# Exploring a minibinder against a DUF2059 protein, swap by swap

The target is a DUF2059 domain-containing protein from Bacteroidota.

Target sequence: MKNIPNTIKKLFLVTAILFSSTLISFGQDSNSYKTSLKEMMDASGSAATYKVAIIQTIKMLKSQKTDVPESIWQDFEDTFLKSAQDELFGLLLPIYQKYLTEADLKAITVFYHTPSGKKLAEKTPFIMQDSMQAGQQWGMKLGEEFTKKLQEKGY

Starting minibinder: SLLSLLAQIVRLALEIADDDDDDDDREEKREELRGAFDTLNYVYGPELGAIVAAIIKAVIRFLKRRRRQ

In silico complex, binder last:
Amino acid sequence: MKNIPNTIKKLFLVTAILFSSTLISFGQDSNSYKTSLKEMMDASGSAATYKVAIIQTIKMLKSQKTDVPESIWQDFEDTFLKSAQDELFGLLLPIYQKYLTEADLKAITVFYHTPSGKKLAEKTPFIMQDSMQAGQQWGMKLGEEFTKKLQEKGY
Amino acid sequence: SLLSLLAQIVRLALEIADDDDDDDDREEKREELRGAFDTLNYVYGPELGAIVAAIIKAVIRFLKRRRRQ
Repeated sequence: MKNIPNTIKKLFLVTAILFSSTLISFGQDSNSYKTSLKEMMDASGSAATYKVAIIQTIKMLKSQKTDVPESIWQDFEDTFLKSAQDELFGLLLPIYQKYLTEADLKAITVFYHTPSGKKLAEKTPFIMQDSMQAGQQWGMKLGEEFTKKLQEKGY
Repeated sequence: SLLSLLAQIVRLALEIADDDDDDDDREEKREELRGAFDTLNYVYGPELGAIVAAIIKAVIRFLKRRRRQ
């Protein structure tokens, strides 16, 4: 009777643990995850921002193409936008599932419901815009300094 | 803001789509449009930029088909 080395037993145990974790992840209710993802995107302000951008983009297109009857615009909105919104969410779902668990989504949602979380959700676009302007100014200054050093060395 | 950025993007996209001139002015508009999309993607995320681009492209194609009828 051959004894199985403890190293092989530990390898089988580790493999079984990893396999069980994979099975648990695969057995997760996708409808529950989908609901949690929608809740997180609502809490972060992402869903509202997407909705505003879609509605306003179409409004602005309509204002510049006034020779097109409203009935044609309504036909475009009814046939295209609902399908596109559902399809976009369907594309995002497996991407989030690749990187975040449902527990992560719920924890993120809890954060966005705090006073600081709500403020961050509201202010993030302004922070990003001001940060971009500051970075552009910094990058221009860095480029000028680099160009000056190259010229000083004969390049 | 979001609204001013969207207005810039829509105006430029429609001008480029309607422009028969194939010169430096059209290329300047393309670069300006690219810059406006870069800003939109940075401030609001690349997913939003993709949505806006898809809508504009779909509308331009839809309108061009309707005009040929």

All structures and binding changes described here are computed predictions, not measurements.

## 1. Binder position 3

With isoleucine in place of Leu3, predicted affinity is essentially unchanged. In the binder's first helix, leucine rests against the target's Gln56 and Met60, while isoleucine keeps only Gln56. A few contacts from the third helix also slip, including a salt bridge from binder Arg67 to target Asp67, at no apparent cost. The starting design remains the current lead.

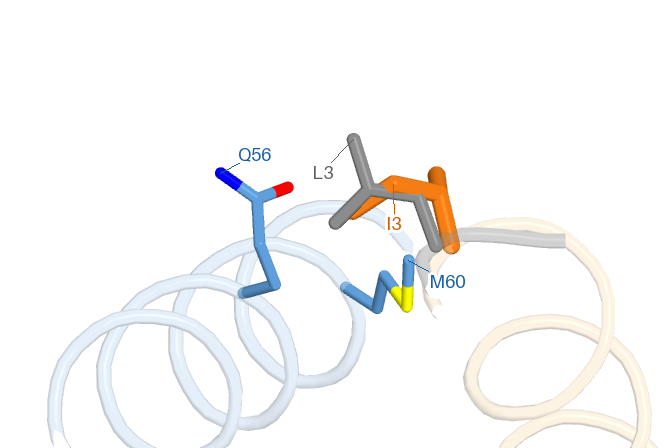
Isoleucine in place of Leu3 near target Gln56 and Met60, with the old side chain gray, the new one orange and target residues blue. These views use one predicted model apiece and draw its polar contacts as dashes; only those that persist from model to model count as bonds in the text.

## 2. Binder position 43

Histidine in place of Val43 makes a far poorer predicted binder. From the second helix, valine nestles against the target's Pro125 and Gln129. Histidine meets Met132 instead, and its binder neighbors suffer: Tyr42 loses target Met128, and Tyr44 loses Pro125. Binder Leu6 also leaves target Ala53. The larger, more polar ring probably cannot sit where valine does, so the swap is dropped.

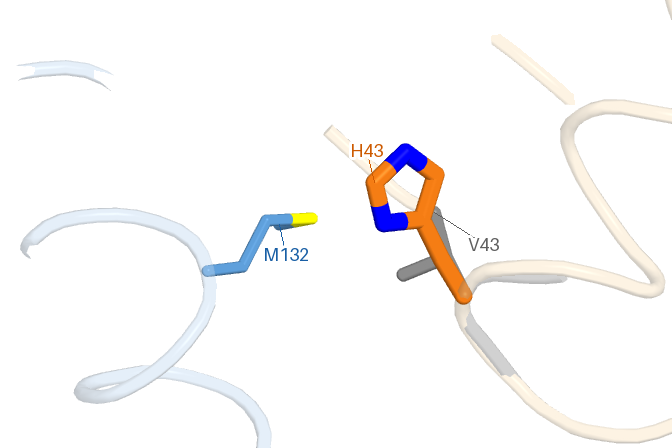
Histidine in place of Val43 beside target Met132, with the old binder laid onto the new pose.

## 3. Binder position 51

Computed binding goes down sharply with arginine in place of Ile51. This third-helix isoleucine lies among the target's Tyr50, Ile54 and Leu88, a greasy setting well suited to it. The mutant cannot be placed reliably on the target, so its contacts are unknown. A likely cause is the cost of stripping water from a charged group to bury it there. Ile51 stays.

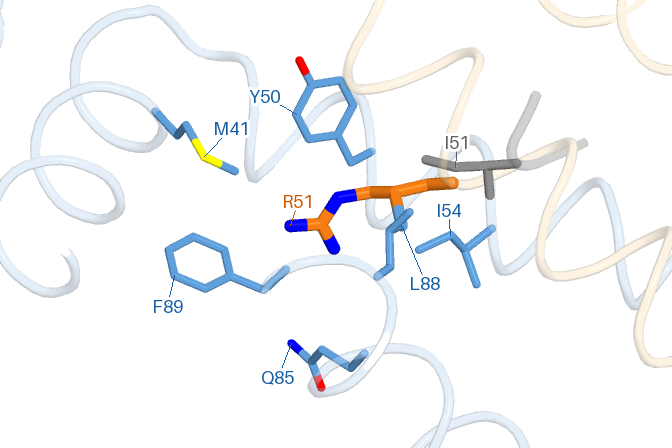
Arginine in place of Ile51, shown with target residues including Tyr50, Ile54 and Leu88.

## 4. Binder position 67

Lysine in place of Arg67 leaves predicted affinity about where it was. Near the end of the third helix, arginine forms a salt bridge with the target's Asp67 but also sits close to the target's positive Lys65. Lysine makes no lasting contact, and binder Phe62 lets go of target Phe76. Perhaps the lost attraction and repulsion roughly cancel. The current lead stands.

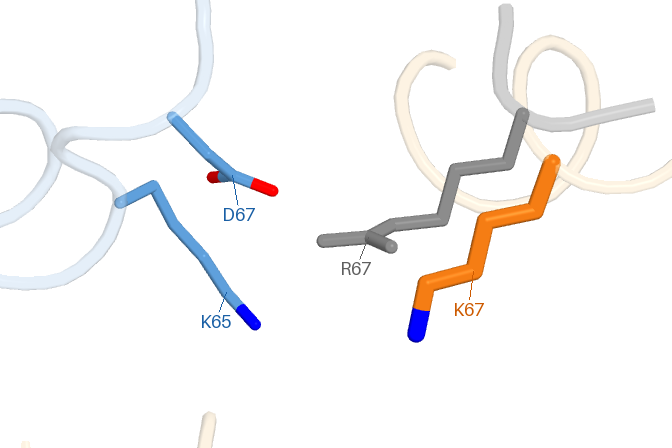
Lysine in place of Arg67, with target Lys65 and Asp67.

## 5. Binder position 58

Predicted affinity increases with valine in place of Ala58. The third-helix alanine touches the target's Phe76 and Phe80, whereas valine leans on Phe80 in this model. Farther along the binder, Phe62 takes over from Leu63 against target Val68, Arg66 gains a hydrogen bond to the backbone of target Asp67, and Arg67 loses its salt bridge.

Valine's extra nonpolar bulk may fill the space beside the aromatic rings better, though the shifts along the helix could also contribute. This mutant becomes the current lead.

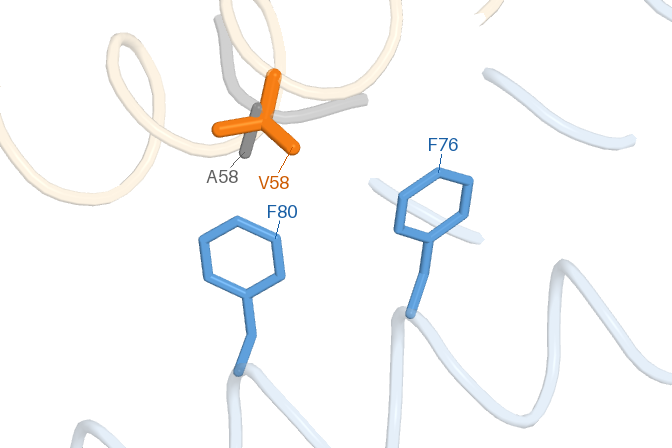
Valine in place of Ala58, next to target Phe76 and Phe80.

## 6. Binder position 51

Arginine in place of Ile51, now alongside Val58, again brings a large decrease in predicted affinity. Isoleucine's fit against the target's Tyr50, Ile54 and Leu88 is given up, and no trustworthy binding arrangement emerges. The gain at position 58 evidently cannot make up for a charge aimed at this hydrophobic patch. The swap is discarded.

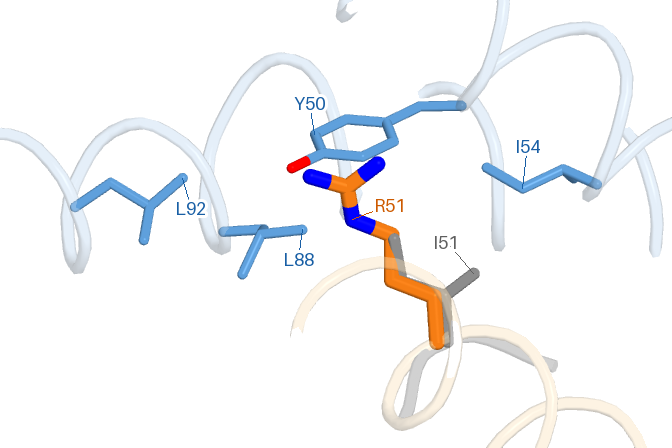
Arginine in place of Ile51, laid onto the earlier design's pose with target Tyr50, Ile54, Leu88 and Leu92.

## 7. Binder position 52

The mutant with serine in place of Val52 is a much poorer predicted binder. Valine, in the third helix, only grazes the target's Ala53 and Thr57, and serine still brushes Thr57. So small a change in contacts does not explain the result. Valine may help hold the binder's own helices together, a job a small polar residue would do badly. It is retained.

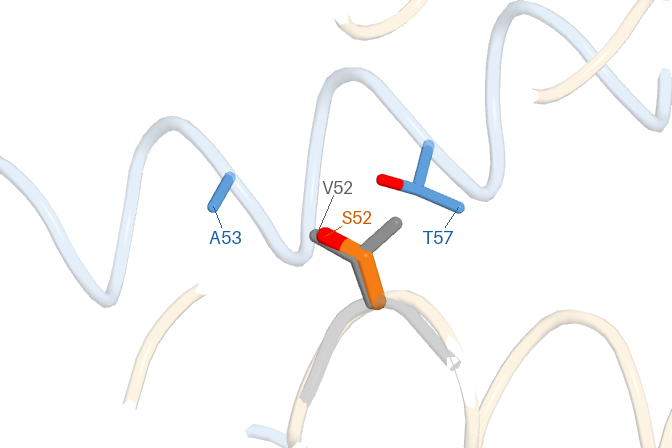
Serine in place of Val52 near target Ala53 and Thr57, with the old binder laid onto the new pose.

## 8. Binder position 42

Computed binding holds steady with phenylalanine in place of Tyr42. Either ring reaches from the second helix to the target's Met128 and Met132, whose flexible, sulfur-containing side chains make good partners for aromatics. The hydroxyl appears to add little. With nothing gained, the current lead keeps tyrosine.

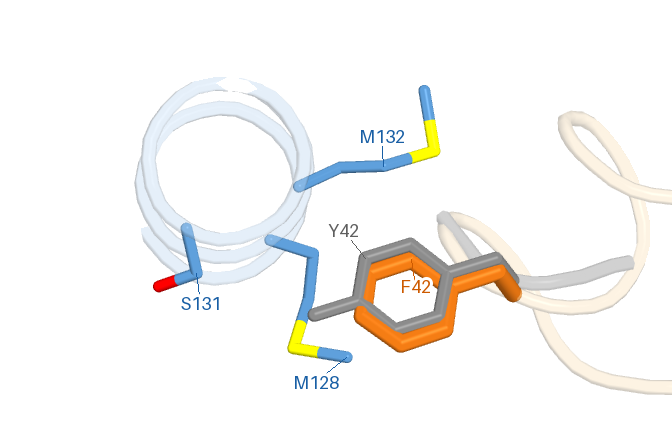
Phenylalanine in place of Tyr42, with target Met128, Ser131 and Met132.

## 9. Binder position 48

Valine in place of Leu48 gives a better predicted binder. Early in the third helix, leucine spreads across the target's Thr49, Tyr50 and Ala53, while valine keeps just Tyr50. In the binder's first helix, Leu2 now reaches target Val52, and Leu6 leaves target Ala53.

Touching more residues is not always an advantage. The shorter side chain may let the helices settle more comfortably while preserving a hydrophobic contact with the tyrosine. The current lead now carries both Val48 and Val58.

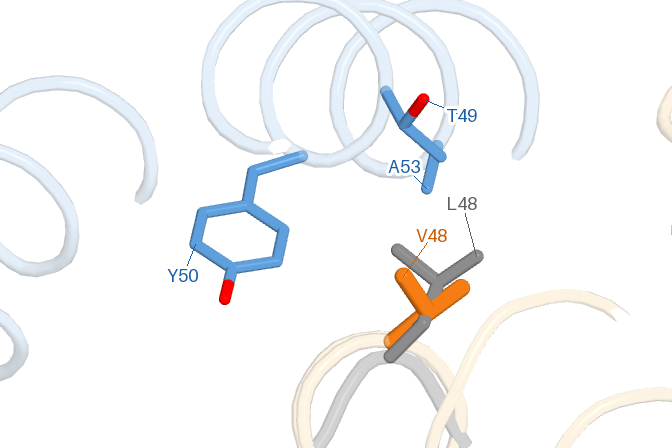
Valine in place of Leu48, facing target Thr49, Tyr50 and Ala53.

## 10. Binder position 54

With aspartate in place of Ala54, predicted affinity decreases steeply. The third-helix alanine makes only glancing contact with the target's Phe80, and the mutant's position on the target is too uncertain to interpret. A negative charge beside that nonpolar ring is plausibly costly, and aspartate is also a much weaker helix former than alanine. The swap is set aside.

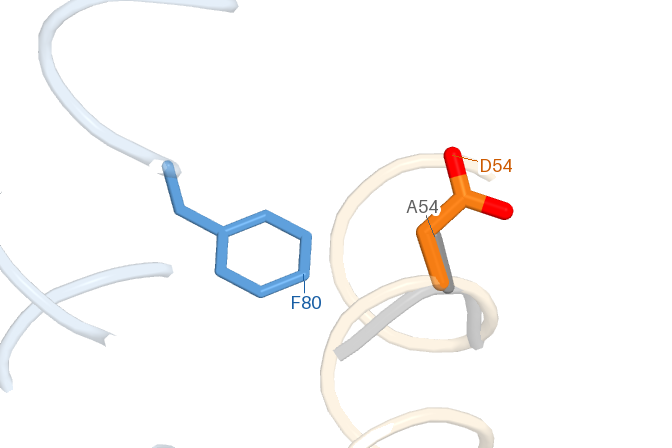
Aspartate in place of Ala54, laid onto the earlier design's pose near target Phe80.

## 11. Binder position 47

Isoleucine in place of Glu47 makes no real difference to computed binding. Near the start of the third helix, glutamate lies against the target's Tyr50. Isoleucine keeps that contact and adds target Leu88, while binder Thr39 loses target Met132. These changes may offset each other, or the site may simply be tolerant. Glu47 remains.

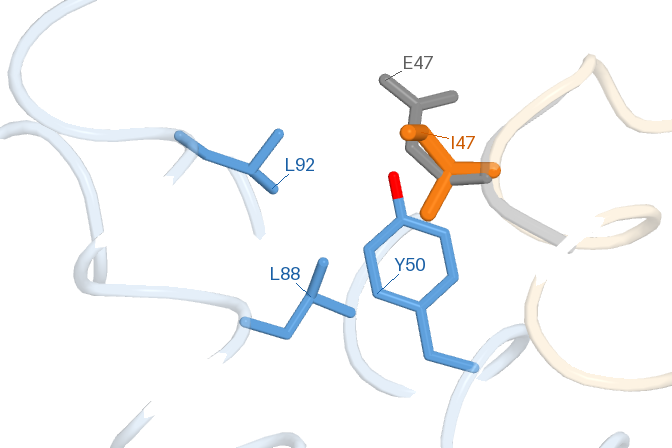
Isoleucine in place of Glu47, with target Tyr50, Leu88 and Leu92.

## 12. Binder position 43

On the current lead, histidine in place of Val43 makes computed binding go down. Valine here fits against the target's Pro125, Met128 and Gln129, of which histidine retains only Gln129. Elsewhere, binder Ile56 gains target Thr57, but Thr39 and Val58 part from target Met132 and Phe76. The penalty is milder than in mutant 2, yet it again suggests that a compact nonpolar residue suits this spot. Valine stays.

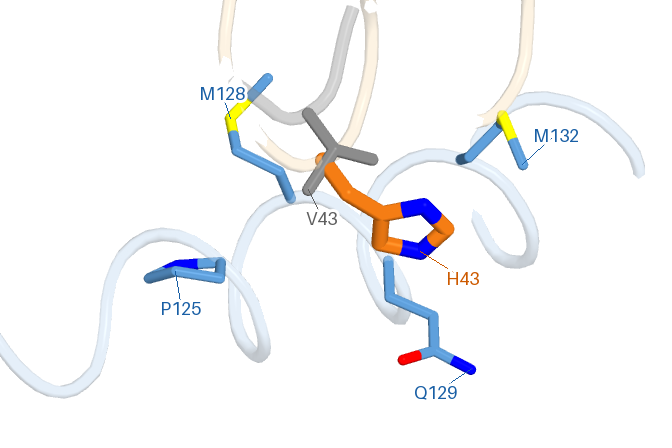
Histidine in place of Val43, among target Pro125, Met128, Gln129 and Met132.

## 13. Binder position 59

The mutant with isoleucine in place of Val59 is neither a better nor a poorer predicted binder. Both third-helix side chains sit against the target's Leu61, Trp73 and Phe76, although neighboring binder Val58 loses Phe76 in the mutant. This hydrophobic cluster seems to have room for an extra carbon without rewarding it. The current lead is unchanged.

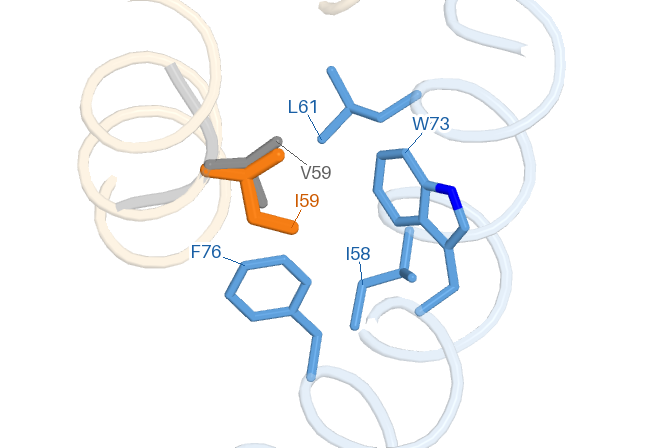
Isoleucine in place of Val59, with target Ile58, Leu61, Trp73 and Phe76.

## 14. Binder position 42

Phenylalanine in place of Tyr42, this time with Val48 present, leaves predicted affinity level. The ring still lies along the target's Met128 and Met132, and binder Val58 drifts from target Phe76 without evident harm. As in mutant 8, the hydroxyl looks dispensable, but removing it brings no benefit and the swap is not adopted.

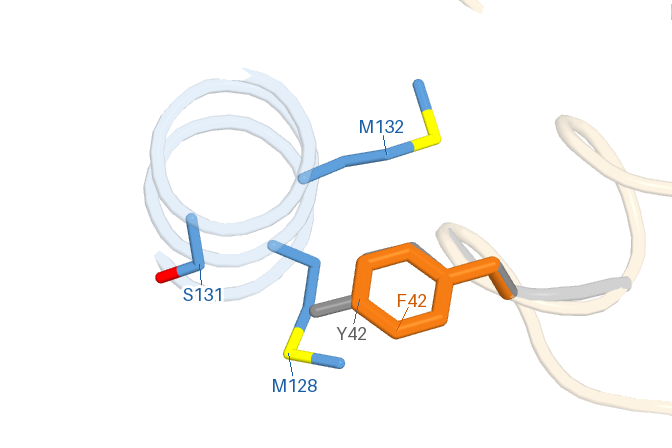
Phenylalanine in place of Tyr42, beside target Met128, Ser131 and Met132.

## 15. Binder position 7

Computed binding hardly moves with glycine in place of Ala7. Alanine's methyl group meets the target's Met60, which glycine only skims. Binder Leu3, Leu6 and Val10 also surround that methionine from the first helix, which may explain why the methyl is not missed. The current lead keeps alanine.

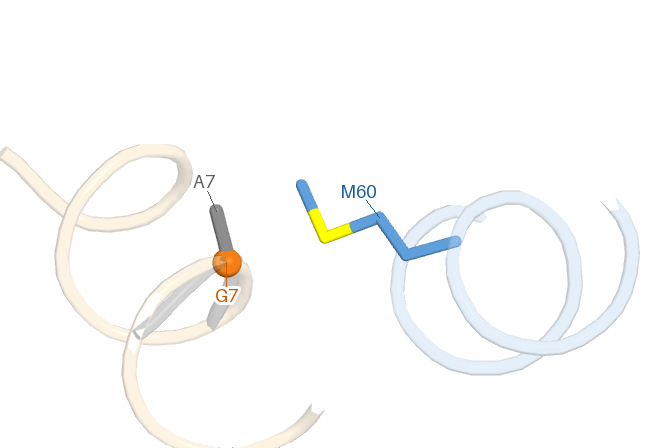
Glycine in place of Ala7, near target Met60.

## 16. Binder position 39

With glutamate in place of Thr39, predicted affinity is much the same. The second-helix threonine touches the target's Met132. Glutamate preserves this and adds a hydrogen bond to target Gln129. Such bonds often earn little when water can satisfy both partners equally well, which may be the case here. The swap is not carried forward.

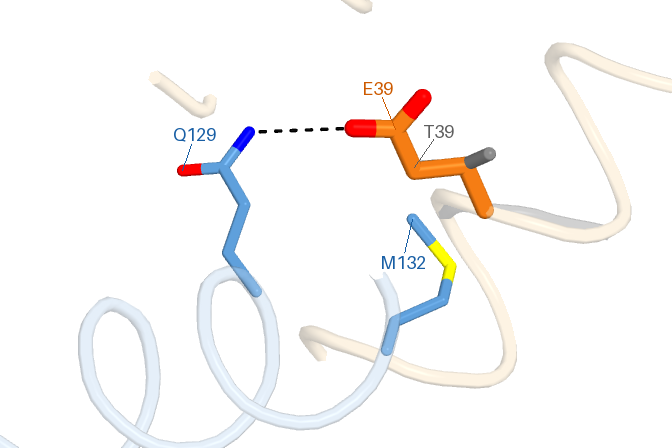
Glutamate in place of Thr39, with target Gln129 and Met132.

## 17. Binder position 63

Aspartate in place of Leu63 yields a comparable predicted binder. Late in the third helix, leucine rests on the target's Lys65. Aspartate stays against that lysine and forms a salt bridge with it, but also comes close to the target's negative Asp67. Binder Arg66 loses its hydrogen bond to the Asp67 backbone as well. Gains and losses probably balance along this charged loop, and Leu63 is kept.

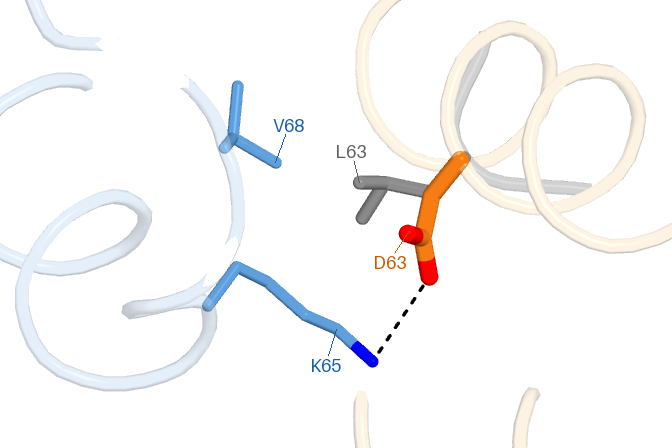
Aspartate in place of Leu63, near target Lys65 and Val68.

## 18. Binder position 54

Predicted affinity shows no clear change with valine in place of Ala54. Like alanine, valine only brushes the target's Phe80. Binder Ile56 picks up target Thr57, while Val58 loses target Phe76. Since modest extra bulk is tolerated, the damage from aspartate in mutant 10 more likely reflects charge than size. The current lead holds.

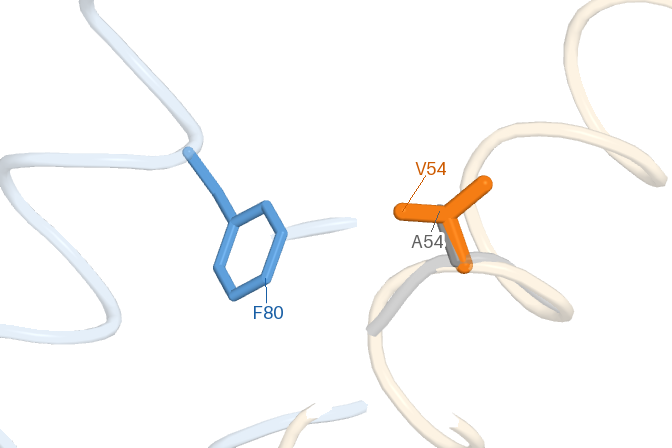
Valine in place of Ala54, beside target Phe80.

## 19. Binder position 48

Computed binding goes down with alanine in place of Val48. Valine sits firmly against the target's Tyr50, whereas alanine makes only faint contact with Thr49 and Tyr50. Binder Thr39 and Val58 also lose target Met132 and Phe76, though each loss has appeared in neutral mutants. Together with mutant 9, this suggests a preferred size, with leucine a little too long and alanine too short. Val48 stays.

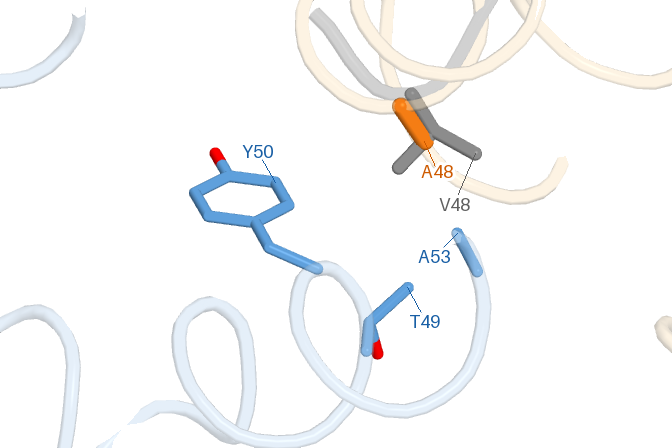
Alanine in place of Val48, with target Thr49, Tyr50 and Ala53.

## What this target wants from a binder

The best design is mutant 9, with valine in place of both Leu48 and Ala58. It is a far better predicted binder than the starting design, and its interface is modelled with confidence.

Final minibinder: SLLSLLAQIVRLALEIADDDDDDDDREEKREELRGAFDTLNYVYGPEVGAIVAAIIKVVIRFLKRRRRQ

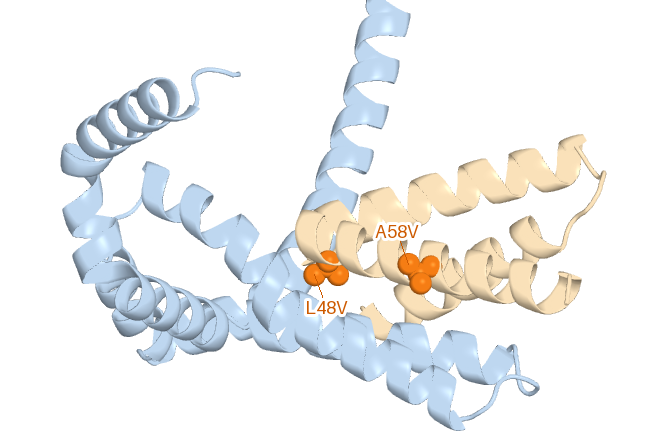
The final complex, with the target pale blue, the binder pale orange and the side chains that differ from the start as orange spheres.

The predictions favor a largely hydrophobic interface built around the binder's third helix. Ile51 meets the target's Tyr50, Ile54 and Leu88, while binder Ile55, Val58, Val59 and Phe62 follow a nonpolar surface that includes target Phe80, Phe76 and Trp73. Valine is the best residue tried at binder positions 48 and 58, and valine or isoleucine serves at 59.

The other helices flank this core. In the second, the models prefer valine to histidine at 43, against target Pro125, Met128 and Gln129, and accept either tyrosine or phenylalanine at 42. In the first, binder Leu3, Leu6, Ala7, Val10 and Leu14 cover target Met60 and Leu61, with some latitude at 3 and 7. Binder Asp18 pairs with target Lys65, though it is never varied.

The swaps to avoid, by these predictions, are arginine at binder position 51, aspartate at 54, serine at 52, histidine at 43 and alanine at 48. Positions 52 and 54 show that even a residue making little contact with the target can be sensitive. Positions 39, 47, 63 and 67 are more forgiving, but neither the new hydrogen bond at 39 nor the new salt bridge at 63 raises predicted affinity. The computed gains come from finding the right size of nonpolar side chain.